Mutating a nanobody against a glyoxalase-like protein

The target is a glyoxalase-like domain-containing protein from Actinomycetes.

Target sequence: MHKSRIGGIFIDHPATSFEASRAFWAAAMGRTGEQDCDPYFSLGTFSGQIVIELQRLEDDTGPRVHLDVDTDDVDAEADRLETLGARRLRSCDAGRYWQMVDPGGLVFCVIPPHTTDFDEQATRWD

Starting nanobody, numbered sequentially rather than by an antibody scheme: DVQLQESGGGLVQAGGSLRLSCAASGSTSFSYPTGWWRQAPGKEREFVARIGRRRKITLADSVKGRFTISIDSAENTLALQMNRLKPEDTAVYYCFAFGQNDYWGQGTQVTVSS

This is the structural model for those sequences.
């Protein structure tokens, strides 16, 4: 029916701590990194094509870590995750992806796939 | 590993257009971010355009409204459409893709004559 996998790990910081965190995690992981697009800075891929990025938050609600669930059908995956106890928070980027929360309150995203290994690594859901 | 090969450079008169292409070797799709840098003689390499992981496009201010970046999924190629070219756009243009390593092409020369 559709497929999904964990595609990214994001380290989220408000603007006041973003640059210090970016420098710390780049050094901690031994990576120079590269600007992805604003507000994301990429530390590259790990364990295959899973990305680790930093995200500068526009508000002061962080810091936090969030996961991206990559999927070929964001609505079907969001529906599946709701049957498991997640809840939708916000439709993002003109409906292109969902921000969601797990049963314990941890925010995560359900988003289209970004890597060539998606079909190989993803779990298929019927 | 990814190998990148640019094509489409050449000589063009000011006001003209060129389309650059960058092919990734093998069956591998581009890793994000991917895009273009350029280097004029005697200057440092400068950013031109990027497609990020969330498919957001970023263009350098000097090329906004004139250049368009895209990925052609059918041919697995990154493209840069350059319109209304100026002599200041003269440079070697490099494509890049960022993953476990920084991957760069060998470069293609663009020369814009007055």
């Amino acid at each position: 029916m559709h497929k999904s996998r964990i595609g990214g790990i994001f380290i989220d910081h408000p603007a006041t701590s973003f640059e210090a965190s970016r420098a710390f995690w780049a050094a901690a992981m031994g990576r120079t990194g590269e600007q992805d697009c604003d507000p994301y800075f990429s530390l590259g891929t790990f364990s295959g094509q899973i990305v680790i990025e930093l995200q500068r938050l526009e508000d002061d609600t962080g810091p936090r870590v969030h996961l991206d669930v990559d999927t070929d059908d964001v609505d079907a995956e969001a529906d599946r995750l709701e049957t498991l106890g997640a809840r939708r928070l916000r439709s993002c980027d003109a409906g292109r992806y969902w921000q969601m929360v797990d049963p314990g309150g941890l925010v995560f995203c359900v988003i289209p796939p970004h890597t060539t290994d998606f079909d190989e690594q993803a779990t298929r859901w019927d | 590993d990814v190998q990148l090969q640019e094509s489409g450079g050449g000589l063009v008169q000011a006001g003209g257009s060129l389309r650059l292409s960058c092919a990734a070797s093998g069956s591998t799709s581009f890793s994000y971010p991917t895009g273009w840098w350029r280097q004029a003689p005697g200057k440092e390499r400068e950013f031109v355009a990027r497609i990020g992981r969330r498919r957001k496009i970023t263009l350098a201010d000097s090329v906004k409204g004139r250049f368009t970046i895209s990925i052609d999924s059918a041919e697995n190629t990154l493209a840069l459409q350059m319109n209304r070219l100026k002599p200041e756009d003269t440079a070697v243009y490099y494509c890049f893709a960022f993953g476990q390593n920084d991957y760069w092409g060998q470069g293609t020369q663009v020369t814009v004559s007055s």

All structures and binding outcomes here were computed, and none was measured experimentally.

Round 1. Mutating the nanobody from T to Y at position 58 and G to P at position 99 was predicted to impair binding. Neither this variant nor the starting design could be placed reliably on the target, so contacts offered no explanation. The starting design remained the template for further mutations.

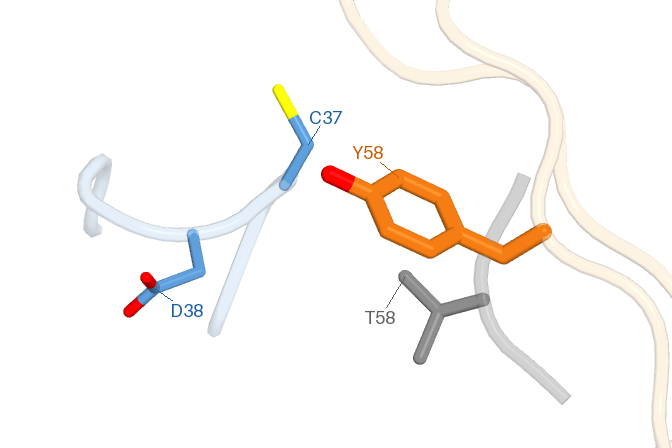
T to Y at position 58 near target C37 and D38, with the old side chain gray, the new one orange and target residues blue. Here and below, any dashes link polar atoms that lie close in one sampled model; some don't hold up in repeat predictions, and the text doesn't count them.

Round 2. With P to K at position 33, R to L at position 50 and R to H at position 54, predicted affinity decreased. Removing arginines changed the chemistry of CDR2 considerably, but the pose was still too uncertain to assign a cause.

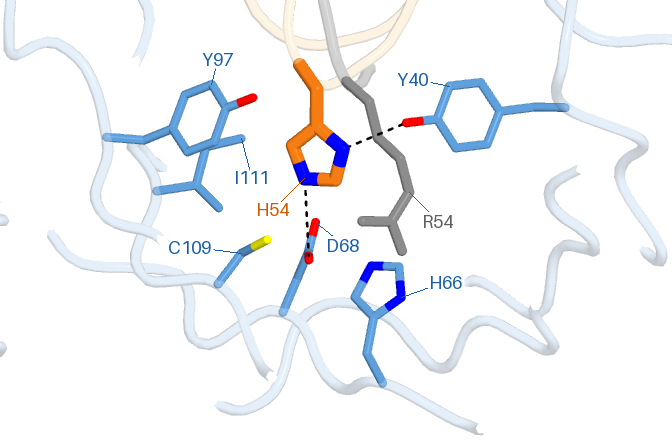
R to H at position 54, the old binder overlaid on the new pose, with target Y40, H66, D68 and Y97.

Round 3. S to L at position 29, R to Y at position 53 and N to D at position 101 made a poorer predicted binder. Again there was no dependable interface to interpret, and all three were dropped.

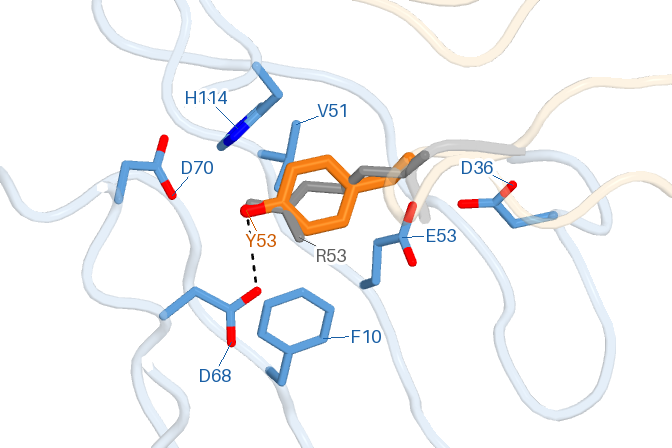
R to Y at position 53, with target F10, D36, V51, E53 and H114.

Round 4. R to Y at position 50, alone, left the nanobody less likely to bind, by the model. Losing a positive charge may have hurt against this acidic target, though the docking remained unresolved.

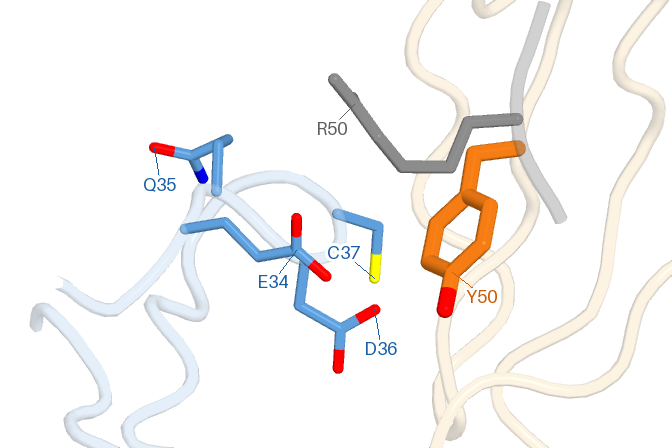
R to Y at position 50, with target E34, Q35, D36 and C37.

Round 5. K to R at position 56 and G to Q at position 99 were predicted to improve binding. A credible pose emerged, with R56 of CDR2 against target C37 and Q99 of CDR3 hydrogen-bonded to target T45, backbone to backbone. That bond did not involve the glutamine side chain, but replacing a flexible glycine may have steadied the loop. Either mutation could have been responsible, and both entered the template.

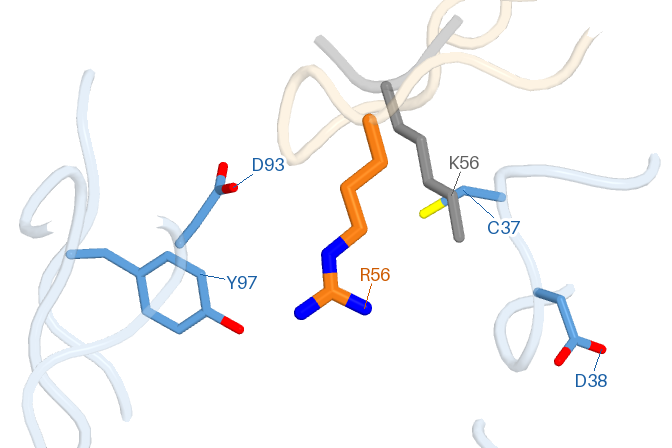
K to R at position 56, with target C37, D38, D93 and Y97.

Round 6. After S to P at position 27 and G to Y at position 52, predicted affinity fell sharply. S27 had only grazed target T116, and G52 target D36 and C37, yet the pose became unreliable. A bulky ring may not have fitted at 52, or proline may have distorted CDR1.

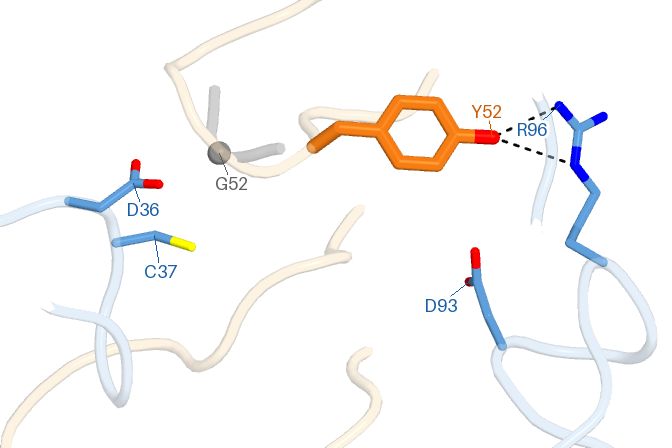
G to Y at position 52, with target D36, C37, D93 and R96.

Round 7. Y to L at position 32, R to Y at position 53 and Q to R at position 99 were together predicted to impair binding. In the template, Y32 had rested against target H114, Q99 had bonded to target T45, and R53 had formed salt bridges with target D68 and D70. The variant had no trustworthy pose, possibly because those salt bridges had been an anchor.

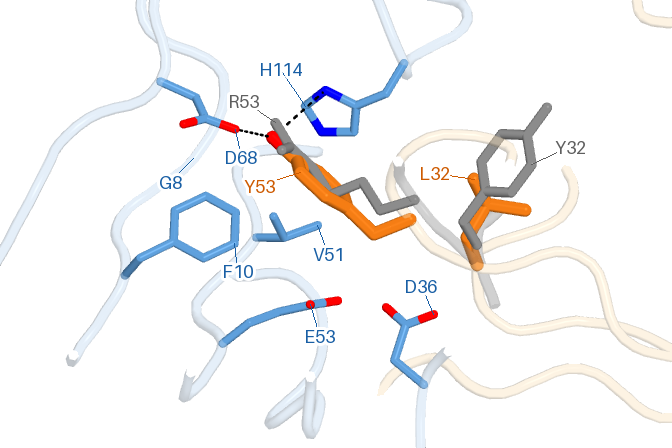
R to Y at position 53 and Y to L at position 32, with target F10, V51, D68 and H114.

Round 8. G to N at position 52 produced a much better predicted binder. Where glycine had scarcely reached target D36 and C37, asparagine settled against both. Nanobody R50 now also met target C37, and R56 reached target P39 and Y40, although R53 lost its backbone hydrogen bond to target D36. A compact polar side chain seemed to fill the space beside the aspartate well, and N52 was kept.

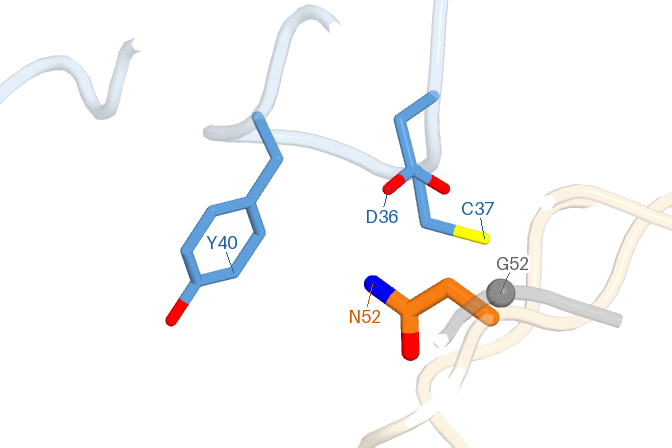
G to N at position 52, with target D36, C37 and Y40.

Round 9. P to I at position 33 made binding far less likely, by the model. The proline had lain against target D36, and with isoleucine no reliable pose remained. Its rigidity may have supported CDR1 in this particular template, which stayed unchanged.

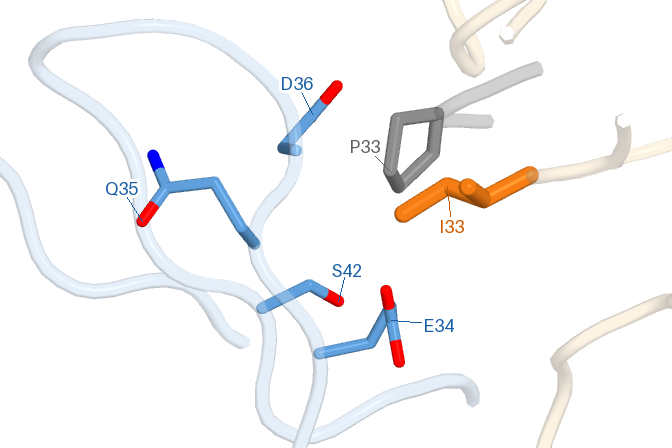
P to I at position 33, with target E34, Q35, D36 and S42.

Round 10. When P to I at position 33 came with I to T at position 57 and D to S at position 102, predicted affinity increased. I33 held the contact with target D36, while T57 gave up a marginal one with target C37. D102 had sat near the like-charged target E34, whereas S102 hydrogen-bonded to it, plausibly turning repulsion into attraction. The pose shifted, taking nanobody Y32 from target H114 to S42 and G44. The companion mutations evidently made I33 acceptable, and all three were carried forward.

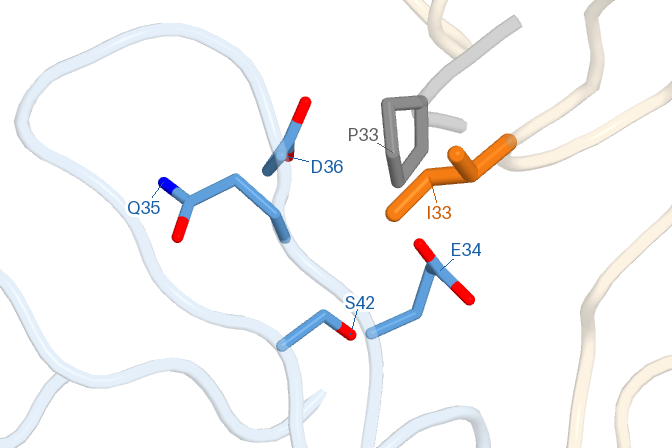
P to I at position 33, alongside target E34, Q35, D36 and S42.

Round 11. R to Y at position 50, on the new template, was predicted to impair binding severely. R50 had lain along target Q35 and D36 and hydrogen-bonded to the Q35 backbone, but Y50 left the docking uncertain. A stiff, neutral ring probably could not replace a flexible, positive donor on this acidic stretch, consistent with round 4.

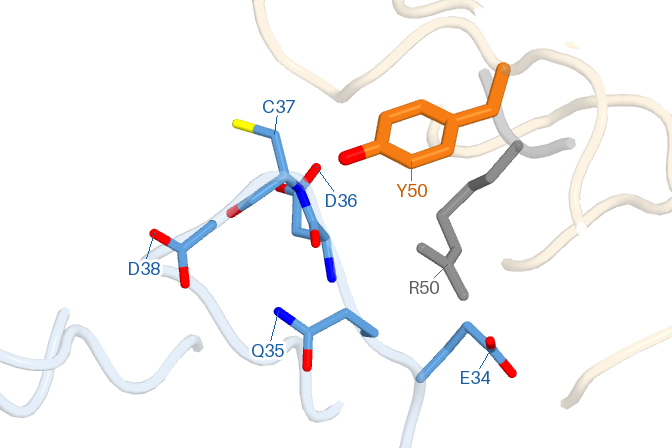
R to Y at position 50, with target E34 through D38.

Round 12. Y to L at position 32, R to Y at position 53, T to Q at position 58 and N to D at position 101 gave a better predicted binder. L32 lost the tyrosine's hydrogen bonds to target S42 and E53 but stayed against G44, T45 and V51. Y53 gave up salt bridges to target D36 and E53 while still touching V51 and H114. Q58 sat more firmly on target C37, nanobody F98 gained target S42 and L43, and D101 made no lasting contact. Closer packing may have outweighed the lost polar bonds. All four joined the template, though three had appeared in poorer combinations earlier.

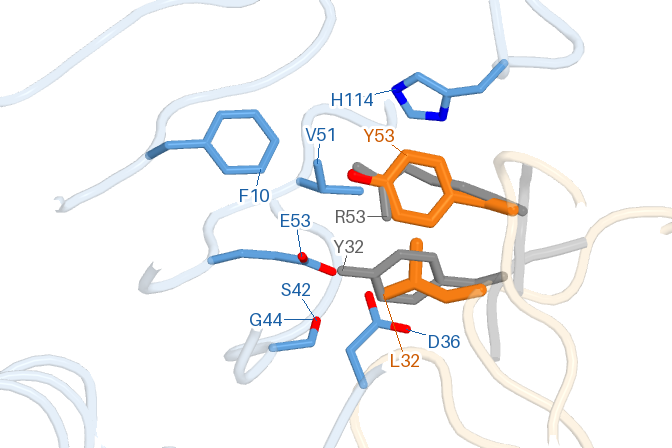
Y to L at position 32 and R to Y at position 53, with target S42, G44, V51, E53 and H114.

Round 13. Predicted affinity dropped steeply with N to R at position 52, Y to R at position 53, T to S at position 57 and F to L at position 96. R52 touched target C37 but lacked the asparagine's hydrogen bond to D36. L96 lost target E34, and S57 had no steady partner. R53 formed salt bridges with target D68 and D70, but the pose moved and nanobody L32 left target G44, T45 and V51. The new charge pairs apparently did not repay those losses.

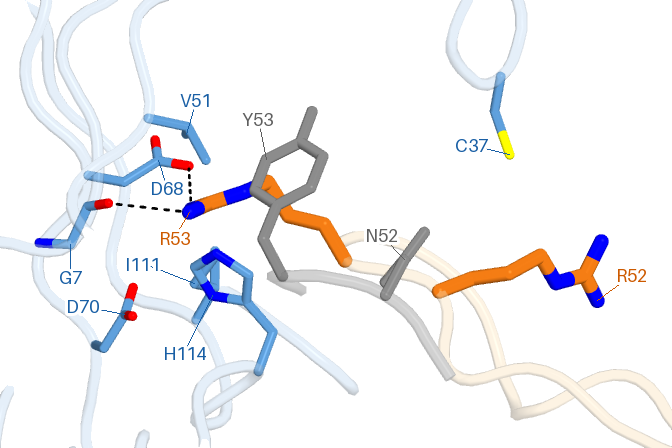
Y to R at position 53 and N to R at position 52, the old binder overlaid on the new pose, with target C37, V51, D68 and D70.

Round 14. F to G at position 30 and S to F at position 31 made the nanobody more likely to bind, by the model. Neither position touched the target consistently, before or after. Elsewhere, nanobody R56 gained a hydrogen bond to target Y97 and F98 lost target L43. The effect was presumably indirect, perhaps through the shape of CDR1, and both mutations were retained.

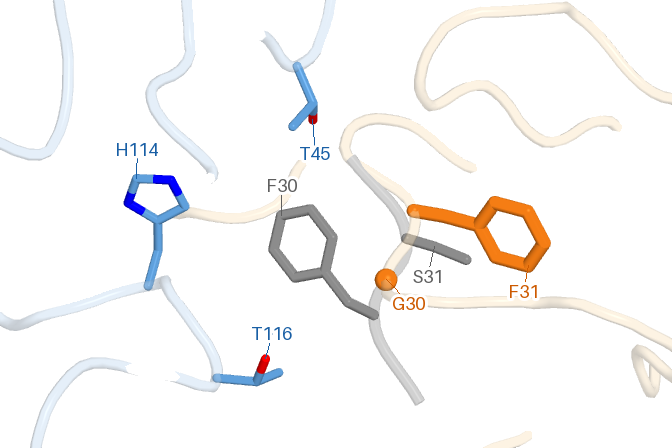
F to G at position 30 and S to F at position 31, with target T45, H114 and T116.

Round 15. L to I at position 32, Y to L at position 53, F to V at position 98 and Q to E at position 100 yielded a far poorer predicted binder. I32 preserved the contacts with target G44 and V51, but L53 slid from target V51 toward T115. V98 kept target E34 while losing G33, S42 and G44, and E100 only brushed target R31, where Q100 had rested. Despite new hydrogen bonds elsewhere, the smaller replacements for the aromatics probably covered too little surface.

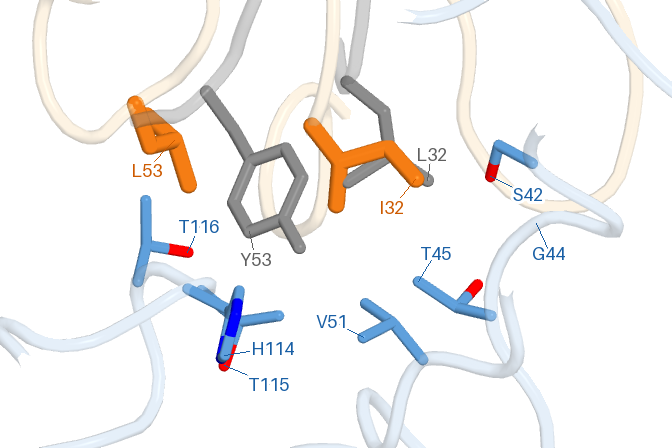
L to I at position 32 and Y to L at position 53, with target G44, V51, H114 and T115.

Round 16. With L to F at position 32 and F to L at position 96, predicted affinity decreased. F32 kept target V51 but traded G44 for T45, and this time L96 still reached target E34. Nanobody I33 lost target E34, and R56 lost its bond to target Y97. These small rearrangements did not single out either mutation, and neither was kept.

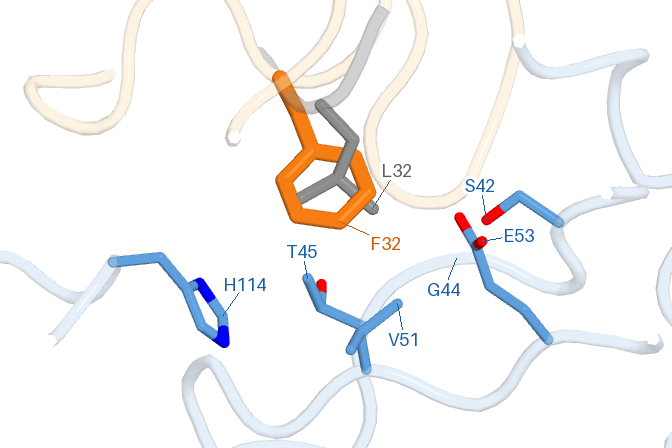
L to F at position 32, with target G44, T45 and V51.

Round 17. Q to P at position 99 was predicted to impair binding. The backbone hydrogen bond to target T45 disappeared, probably because proline has no amide hydrogen and restricts the loop. Nanobody Q100 bonded to T45 instead but left target R31, apparently an inadequate exchange.

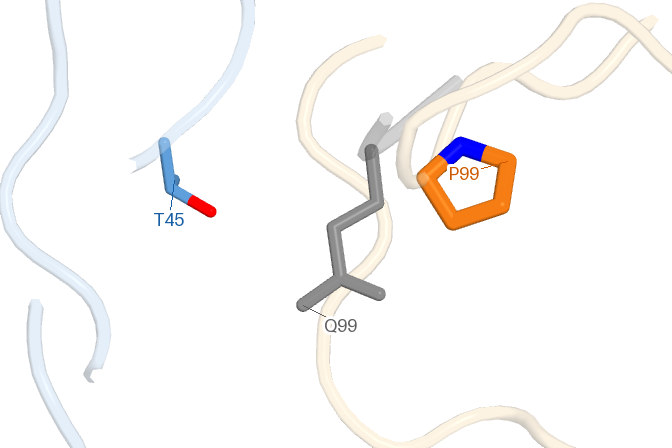
Q to P at position 99, with target T45.

Round 18. N to D at position 52, R to N at position 56, F to L at position 98 and Q to V at position 100 greatly reduced predicted affinity. All four original residues had touched the target, and the variant could not be docked with confidence. D52 may have repelled target D36, while N56 was probably too short to replace the arginine's bonds to target Y40 and Y97.

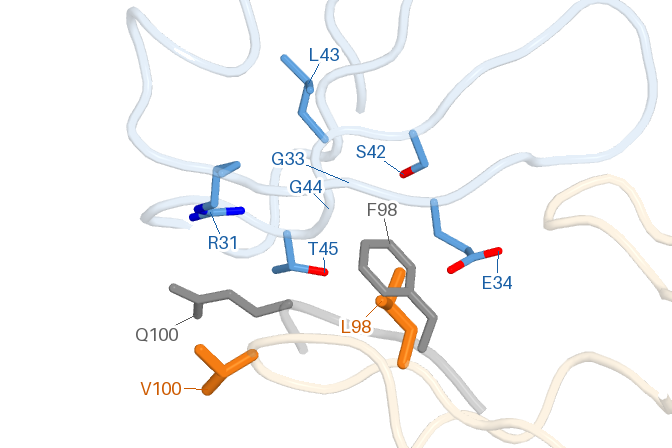
F to L at position 98 and Q to V at position 100, the variant overlaid on the earlier pose, with target R31, E34, S42 and G44.

The round 14 template was the best design overall, with a confidently modelled interface and far higher predicted affinity than the start.

Final sequence: DVQLQESGGGLVQAGGSLRLSCAASGSTSGFLITGWWRQAPGKEREFVARINYRRRTQLADSVKGRFTISIDSAENTLALQMNRLKPEDTAVYYCFAFQQDSYWGQGTQVTVSS

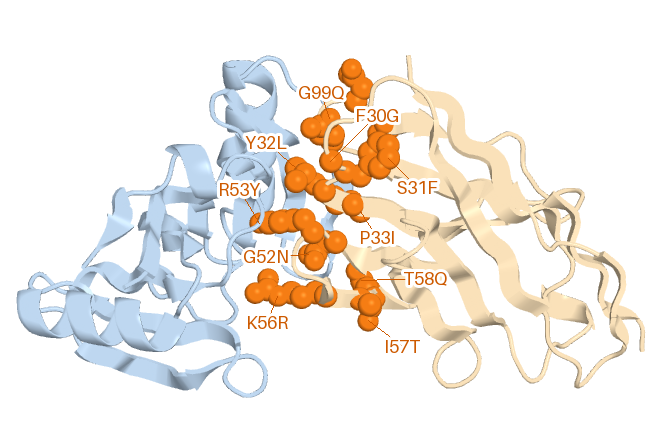
The final complex, with the target pale blue, the nanobody pale orange and side chains that differ from the start as orange spheres.

The predictions favored a CDR2 that gripped target Q35 through Y40 with polar side chains: R50 on the Q35 backbone, a compact, neutral N52 bonded to D36, a long R56 reaching Y40 and Y97, and Q58 beside C37 and D38. Nanobody R54 supplied salt bridges to target D68 and D70. Hydrophobic and aromatic residues covered the target's strands, with L32 on G44 and V51, Y53 on V51 and H114, I33 and F96 by E34, and F98 across G33, E34, S42 and G44. Nanobody Q99 paired with the backbone of target T45, and Q100 met target R31.

The clearest things to avoid, by the model, were tyrosine at nanobody position 50 and proline at 99. Mutations tested only in groups also argued against bulky or charged residues at 52, a smaller side chain at 98 and an acid at 102 facing target E34. The preferences at 32, 33 and 53 appeared to depend on the surrounding mutations, so they may not transfer to another template.